# Side-chain changes in a nanobody against a Mesorhizobium amino acid racemase

The starting design is a 114-residue nanobody (VHH) modelled against a mostly helical patch of an amino acid racemase from an unclassified Mesorhizobium.

Target sequence, possibly a single domain: MEAARGLEAAGAHGLVICTNTMHKLADDVQAAVSIPLIHIADATAHAVVEAGVKRPALLATRFTMEQDFYKGRLADKYGLQPVVPNQAGRDMVHRVIYDELCQGVVEDRSKAAYIAEVGRMRRDEKVDSVIMGCTEITMLIGQGDFDIPVFDTTRIHAEAAIEFALS

Starting binder: QVQLQESGGGLVQAGGSLRLSCAASGSISSDYYPGWYRQAPGKQREFVAISYDGYDYYAGSVKGRFTISRDNAKNTVYLQMNSLEPEDTAVYYCNVWDSSRDYWGQGTQVTVSA

The predicted pose of the binder on its target:
């Protein structure tokens, strides 16, 4: 809260929280300031809605996938139906991020596991798109691996912040 | 701990078939990503196939020729290799992997002659 108030007092016109995990505090931060907070989930939701899809698979850290602050915001504010992997899939997605991608390691078996989990989610959960909810995931998979839309939350959030700054 | 033992490798002429087996010494019901990998001399180990809850994924170089399967009653994972090519020559490794642990077999040699 103190840093957000300091930026407002310095004349900032908008605030950006750089990680999906830190967005859990979004309501507290927005309540502390009068300038708009550019929430990564809101920017991502706009991209999902604009693409005409509504059941995105959410691949992220365990915290982001399991807590309601991200999924709940997409559902409650935008009417989307975000879907996370089952527990085994969430464990796999999370561990690959921390034990491999954060260490700069990109493994073909981990790429294959991510693709297979999305395939299961398409078959069983009817997902129609993929949200890459962690920057490191872009090292492993991308739009070229899927025939459904893939949303890079880091790129989308950065683009939204730039558009706000230029408006 | 789970120990994995591959079998079924050998020498085969191009165009032939082999079926590899991977027997597990303990339950693999807790593993959800059984798979096959291979390593040719002087190369890094590369992905061949993975099985996940009825959804199977293959390296592009083997897709349509290789089939992964499992027999839960026997704790065994299989790789059916059809239309073999000399480029398939490698040591083939069985792997079972979950979010915490990674078990590898000792490997079985597959040699495809022209």
């Amino acid at each position: 809260m103190e840093a957000a108030r300091g930026l407002e007092a310095a004349g900032a016109h908008g605030l950006v929280i750089c990680t999906n995990t830190m967005h859990k505090l979004a309501d507290d931060v927005q309540a502390a300031v009068s300038i708009p907070l550019i929430h990564i989930a809101d920017a991502t939701a706009h991209a999902v809605v604009e693409a005409g899809v509504k059941r995105p698979a959410l691949l992220a850290t365990r915290f982001t996938m399991e807590q309601d602050f991200y999924k709940g915001r997409l559902a409650d504010k935008y009417g989307l139906q975000p879907v996370v992997p089952n527990q085994a899939g969430r464990d796999m997605v999370h561990r690959v991020i921390y034990d491999e991608l954060c260490q700069g390691v990109v493994e073909d078996r981990s790429k294959a596991a991510y693709i297979a989990e999305v395939g299961r989610m398409r078959r069983d959960e009817k997902v129609d798109s993929v949200i890459m909810g962690c920057t490191e995931i872009t090292m492993l998979i991308g739009q070229g691996d899927f025939d459904i839309p893939v949303f890079d939350t880091t790129r989308i959030h950065a683009e939204a912040a730039i558009e706000f700054a230029l408006s | 701990q789970v120990q994995l033992q591959e079998s079924g490798g050998g020498l085969v002429q191009a165009g032939g078939s082999l079926r590899l087996s991977c027997a597990a010494s303990g339950s693999i019901s807790s593993d959800y990503y059984p798979g096959w990998y291979r390593q040719a001399p002087g190369k890094q180990r590369e992905f061949v196939a993975i099985s996940y809850d009825g959804y199977d994924y293959y390296a592009g170089s083997v897709k349509g020729r290789f089939t992964i399967s499992r027999d839960n009653a026997k704790n065994t994972v299989y790789l059916q290799m059809n239309s073999l090519e000399p480029e398939d020559t490698a040591v083939y490794y069985c792997n079972v992997w979950d979010s915490s642990r990674d078990y590898w077999g000792q490997g079985t040699q597959v040699t495809v002659s022209a």

Nothing here is measured in a lab: structures and effects alike come from computational prediction. Numbering runs sequentially along each chain, not by an antibody scheme.

The binder's CDR2 lies along the target from Ala112 to Arg123, while CDR3 meets target Asp91, Met92, Arg95 and the stretch from Arg109 to Ala113. CDR1 contributes Tyr33, and framework residues Tyr37 and Phe47 rest on target Arg109 and Ala112, respectively.

## Round 1: p.Asn95Glu

Binder Asn95, in CDR3, grazes target Arg109. Carrying p.Asn95Glu, the binder is predicted to interact more weakly than the starting design. No reliable placement emerges. Glutamate could pair with arginine, but may be costly to bury here.

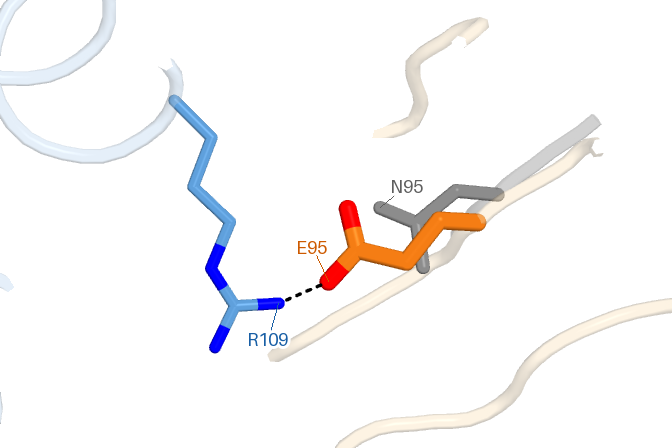
Binder p.Asn95Glu beside target Arg109, with the old side chain gray, the new one orange and target residues blue. Here and below, any dashes link polar atoms that lie close in one sampled model; the text counts only contacts that most of the models share.

## Round 2: p.Tyr52Met + p.Tyr55Lys

In CDR2, Tyr52 lies against target Glu117 and Arg120, and Tyr55 covers target Ala116 and Gly119. If both changes are made, the binder is expected to bind worse. Its position becomes uncertain. Losing flat rings against the helix may be responsible, though the changes cannot be separated.

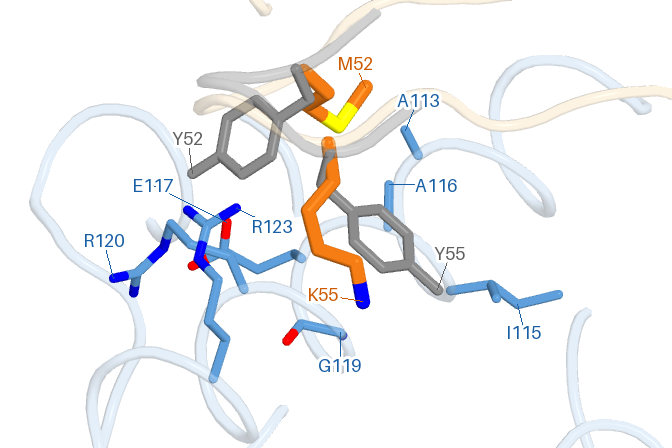
Binder p.Tyr52Met + p.Tyr55Lys, laid onto the earlier pose, near target Ala116, Glu117, Gly119 and Arg120.

## Round 3: p.Tyr55His + p.Trp97Ala

Binder Tyr55 covers target Ala116 and Gly119, while CDR3's Trp97 sits among target Met92, Arg109, Ser110 and Ala113. The call for this pair is that predicted binding is down. The complex is left unresolved. Alanine probably leaves a hollow, and histidine may contribute too.

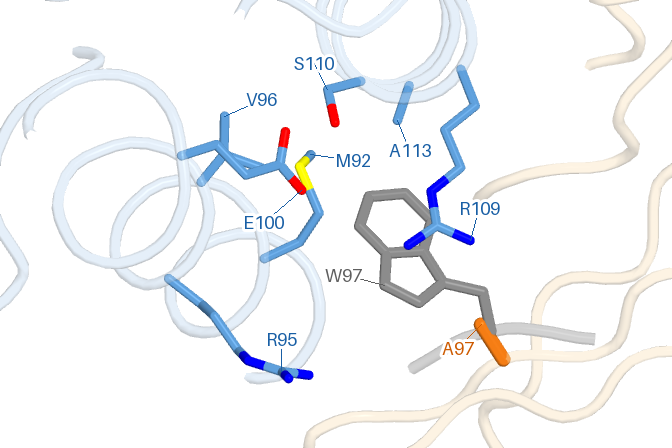
Binder p.Trp97Ala, laid onto the earlier pose, among target Met92, Arg109, Ser110 and Ala113.

## Round 4: p.Tyr33Asp + p.Ser100Thr

Binder Tyr33 leans on target Met92 and Ala113, and CDR3's Ser100 brushes target Arg95. Together, the changes decrease predicted affinity. No dependable pose results. A charge on that nonpolar patch is a plausible cause, but is not tested alone.

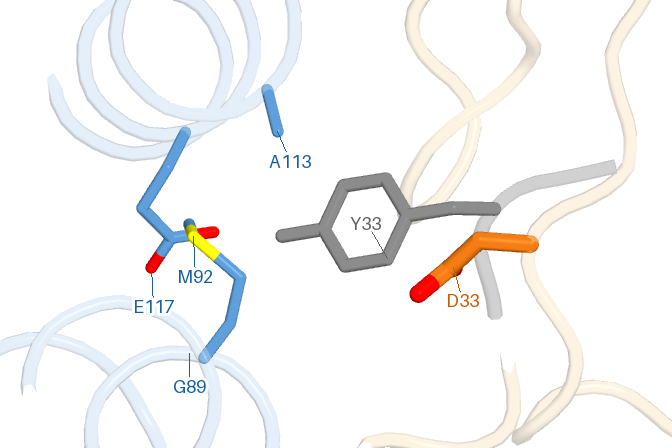
Binder p.Tyr33Asp, laid onto the earlier pose, near target Met92, Ala113 and Glu117.

## Round 5: p.Arg101Trp

Binder Arg101, in CDR3, has no lasting target contact. With tryptophan there, the modelled interaction is weaker than the starting design's. The placement is doubtful, and the contacts do not explain why.

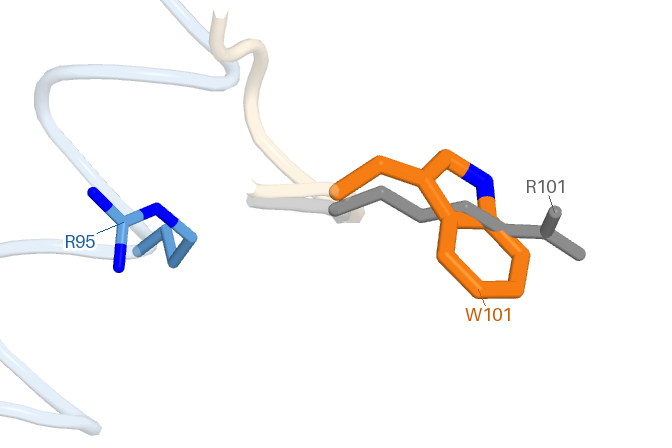
Binder p.Arg101Trp near target Arg95.

## Round 6: p.Asp102Ser

CDR3's Asp102 forms a salt bridge with target Arg109. If it becomes serine, binding is predicted to be worse. The binder finds no settled position, plausibly because a neutral side chain cannot replace the charge pairing.

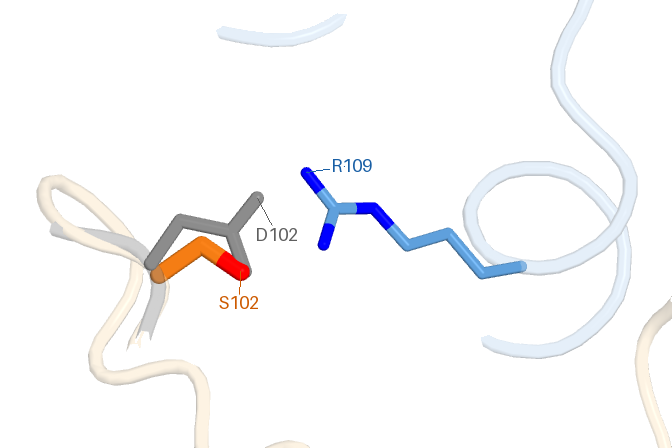
Binder p.Asp102Ser, laid onto the earlier pose, beside target Arg109.

## Round 7: p.Tyr32Phe + p.Ser100Phe

CDR1's Tyr32 makes no consistent target contact, and binder Ser100 only skims target Arg95. For this pair, computed binding is down. The pose is unreliable, and such marginal contacts offer no clear explanation.

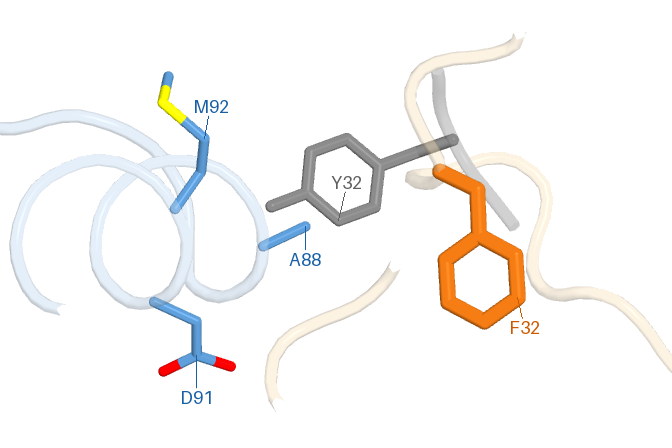
Binder p.Tyr32Phe near target Ala88, Asp91 and Met92.

## Round 8: p.Asp102Glu

This change lengthens the binder's salt-bridge partner for target Arg109. It decreases predicted affinity, and no trustworthy complex forms. Since both serine and glutamate fall short, the position seems to need aspartate's reach as well as its charge.

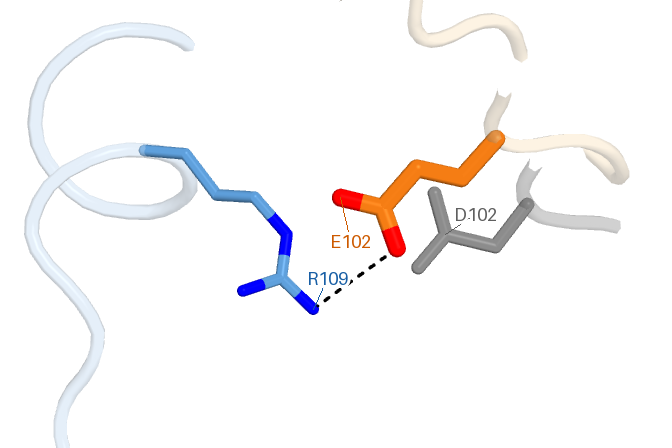
Binder p.Asp102Glu beside target Arg109.

## Round 9: p.Gly54Trp + p.Tyr57Phe

In CDR2, Gly54 lightly touches target Arg123, and Tyr57 rests on target Ala112 and Ile115. Carrying both changes, the binder is predicted to interact more weakly. Its placement is unclear. Bulk may strain the loop, though the lost hydroxyl could also matter.

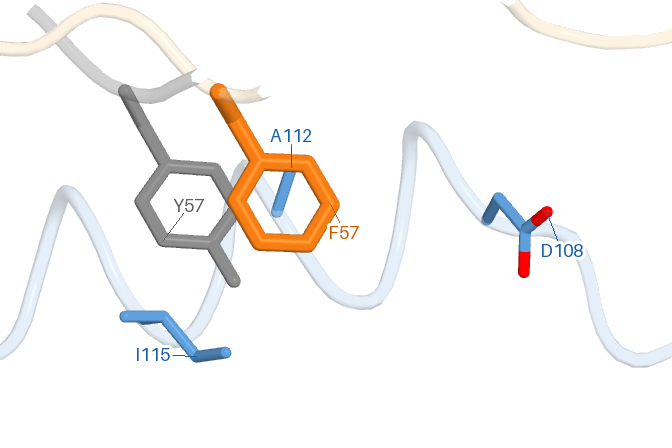
Binder p.Tyr57Phe near target Asp108, Ala112 and Ile115.

## Round 10: p.Gly54Arg + p.Ser100Asn

Binder Gly54 and Ser100 sit at the fringes of target Arg123 and Arg95, respectively. If both are changed, binding is expected to be worse. No firm pose appears. Crowding or repulsion near target Arg123 is possible, but neither change is isolated. The starting design remains the best design so far.

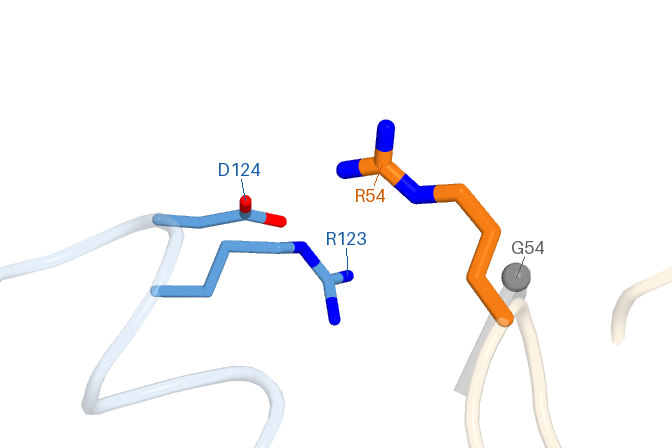
Binder p.Gly54Arg near target Arg123 and Asp124.

## Round 11: p.Trp97Phe

Binder Trp97 contacts target Met92, Arg109, Ser110 and Ala113. Here predicted binding is sharply up, and the change is carried forward.

Phe97 keeps target Met92, Arg109 and Ala113, and trades Ser110 for Val96. Elsewhere, binder Tyr33 gains a hydrogen bond to target Glu117, Tyr37 reaches target Asp108, and framework Arg45 forms a salt bridge with target Glu107. Binder Ser99 loses its backbone hydrogen bond to target Arg95. The smaller ring probably lets the binder seat better while still filling a space that alanine would leave empty.

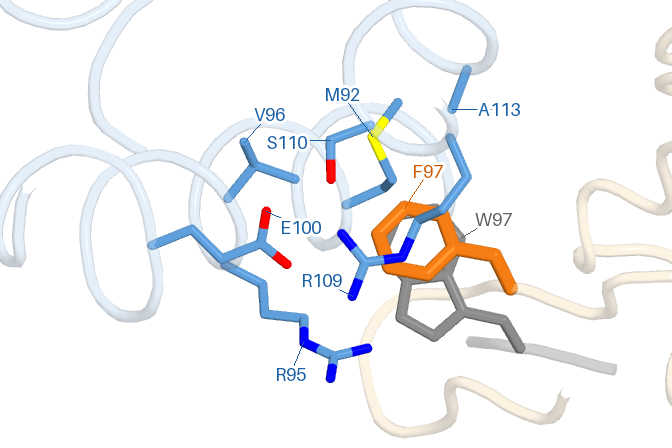
Binder p.Trp97Phe among target Met92, Val96, Arg109, Ser110 and Ala113.

## Round 12: p.Tyr55Trp

Binder Tyr55 now lies on target Ala116, Gly119 and Arg120. Tryptophan greatly decreases predicted affinity relative to the best design so far. The pose is no longer reliable. With the earlier lysine and histidine variants, this suggests a surface that suits tyrosine's particular shape.

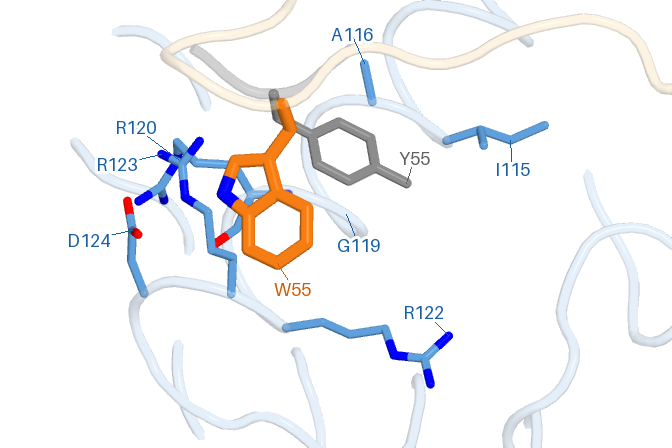
Binder p.Tyr55Trp, laid onto the earlier pose, near target Ala116, Gly119 and Arg120.

## Round 13: p.Tyr33Asn

Binder Tyr33 contacts target Met92 and Ala113 and hydrogen-bonds to target Glu117. Carrying asparagine, the binder has a far weaker modelled interaction. No convincing placement remains. Like aspartate, asparagine is probably too small and polar to cover this patch.

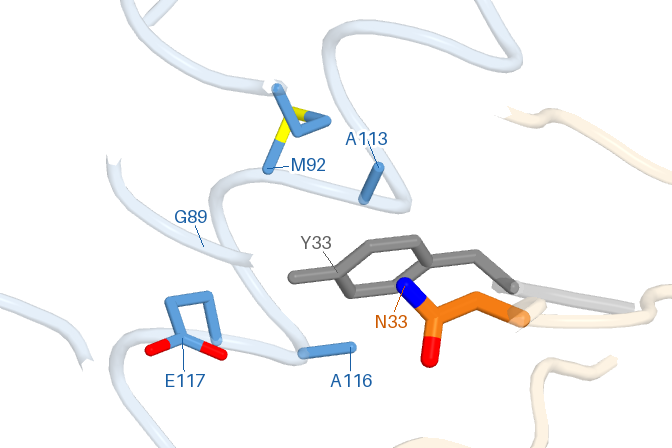
Binder p.Tyr33Asn, laid onto the earlier pose, near target Met92, Ala113 and Glu117.

## Round 14: p.Gly54Asn

Binder Gly54 now makes a backbone hydrogen bond to target Arg123. If it becomes asparagine, binding is predicted to be much worse. That bond survives, and binder Ser100 gains a backbone hydrogen bond to target Arg95, so the contacts do not account for the drop.

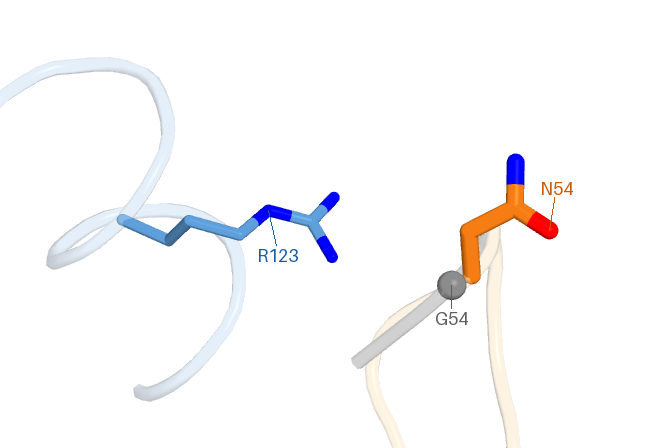
Binder p.Gly54Asn beside target Arg123.

## Round 15: p.Gly54Asp

This change puts an acid on the binder residue whose backbone bonds to target Arg123. Computed binding is steeply down, and the pose is uncertain despite the complementary charge. Bulky, basic, neutral and acidic replacements all appear in weaker designs, suggesting that the loop needs glycine's compactness or backbone freedom.

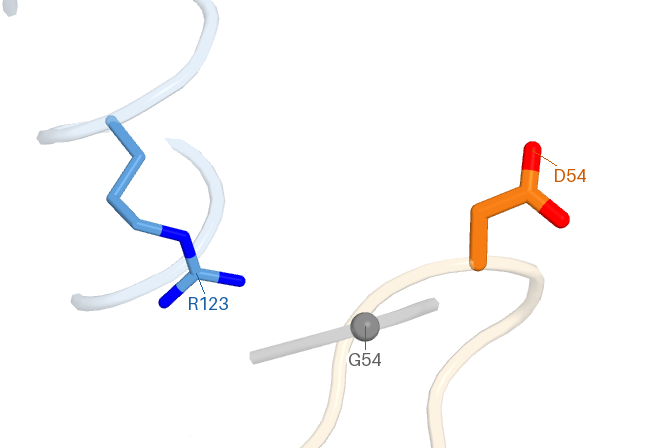
Binder p.Gly54Asp beside target Arg123.

## Round 16: p.Tyr33Phe

Binder Tyr33 holds its ring against target Met92 and Ala113 and its hydroxyl toward target Glu117. Phenylalanine increases predicted affinity, and joins Phe97 in the best design so far.

Phe33 keeps the nonpolar contacts and gives up the hydrogen bond, while binder Tyr52 regains contact with target Glu117. Set beside aspartate and asparagine, this implies that the ring matters and the hydroxyl is dispensable.

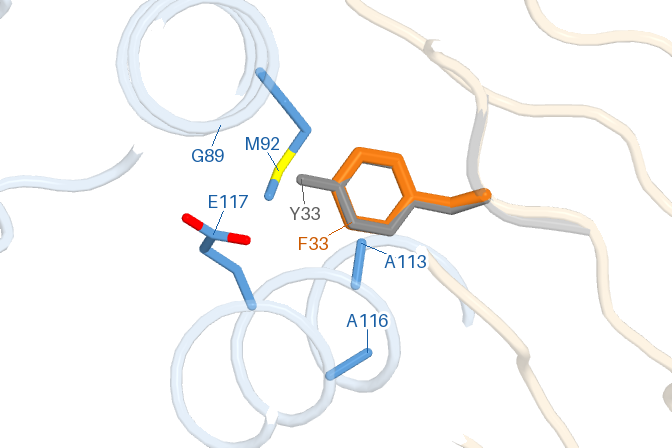
Binder p.Tyr33Phe near target Met92, Ala113, Ala116 and Glu117.

## Round 17: p.Tyr55Phe + p.Arg101Trp

Binder Tyr55 covers target Ala116, Gly119 and Arg120, and Arg101 now makes a backbone hydrogen bond to target Arg95. With both changes, the predicted interaction is far weaker than that of the best design so far.

Phe55 retains the same partners, but Trp101 only grazes target Arg95, and binder Asn95 loses contact with target Arg109. Tryptophan also lowered the prediction alone in round 5, so a disturbed CDR3 is plausible, though Phe55 may share the cost.

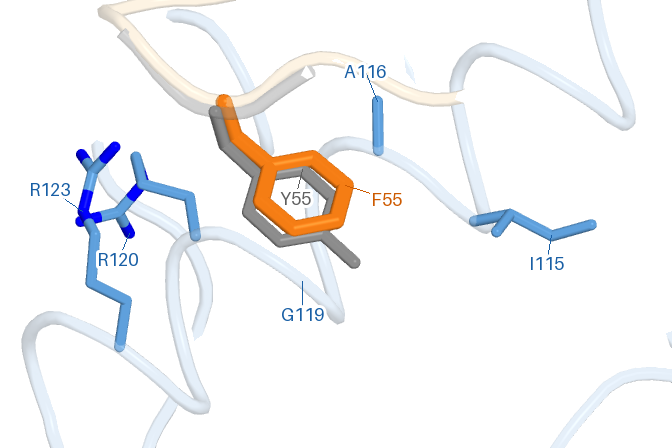
Binder p.Tyr55Phe near target Ala116, Gly119 and Arg120.

## Round 18: p.Asp53Gln + p.Asp98Ser

CDR2's Asp53 touches target Arg120, makes a backbone hydrogen bond to target Arg123, and sits near the like-charged target Asp124. CDR3's Asp98 makes a backbone hydrogen bond to target Arg95. If both are changed, the binder is expected to bind better, and both are kept.

Gln53 preserves the Arg120 and Arg123 contacts, removes the like-charge pairing, and adds a hydrogen bond to target Asn86. Ser98 keeps its backbone bond. Less repulsion and the new bond may explain the gain, but neither change can be credited alone.

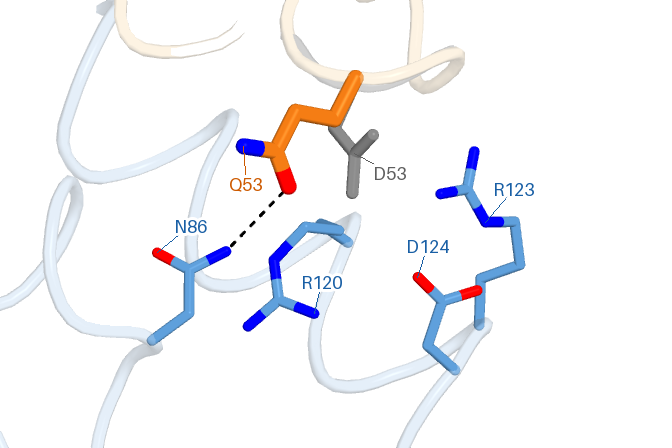
Binder p.Asp53Gln near target Asn86, Arg120, Arg123 and Asp124.

## The final design

The best design overall carries p.Tyr33Phe + p.Asp53Gln + p.Trp97Phe + p.Asp98Ser. It is predicted to bind far better than the start, with a confidently modelled interface.

Final binder: QVQLQESGGGLVQAGGSLRLSCAASGSISSDYFPGWYRQAPGKQREFVAISYQGYDYYAGSVKGRFTISRDNAKNTVYLQMNSLEPEDTAVYYCNVFSSSRDYWGQGTQVTVSA

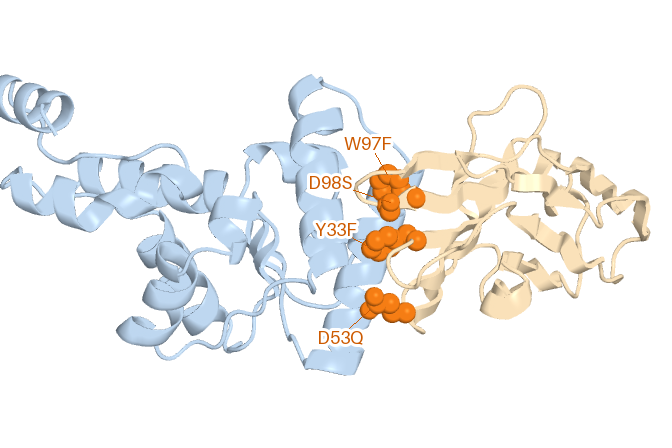
The whole final complex, with the target pale blue, the binder pale orange and side chains that differ from the start as orange spheres.

## What this target wants

The predictions favor phenylalanine at binder positions 33 and 97, covering the nonpolar patch around target Met92 and Ala113. Small polar residues fare poorly at 33, and tryptophan appears oversized at 97.

Along the helix from target Ala112 to Arg123, they favor keeping binder Tyr52, Tyr55 and Tyr57, although only Tyr55 is changed alone. Binder Gly54 is best left without a side chain, and neutral Gln53 and Ser98 are favored as a pair.

Target Arg109 is met by binder Asp102, whose charge and length both seem important, and by Tyr37, Asn95, Phe97 and Trp104. Binder Arg45 pairs with target Glu107 and Asp108, while Ser98 and Arg101 make backbone hydrogen bonds to target Arg95.

The predictions disfavor tryptophan at binder positions 55 and 101, and acids added at 54 or 95, even with a target arginine close by.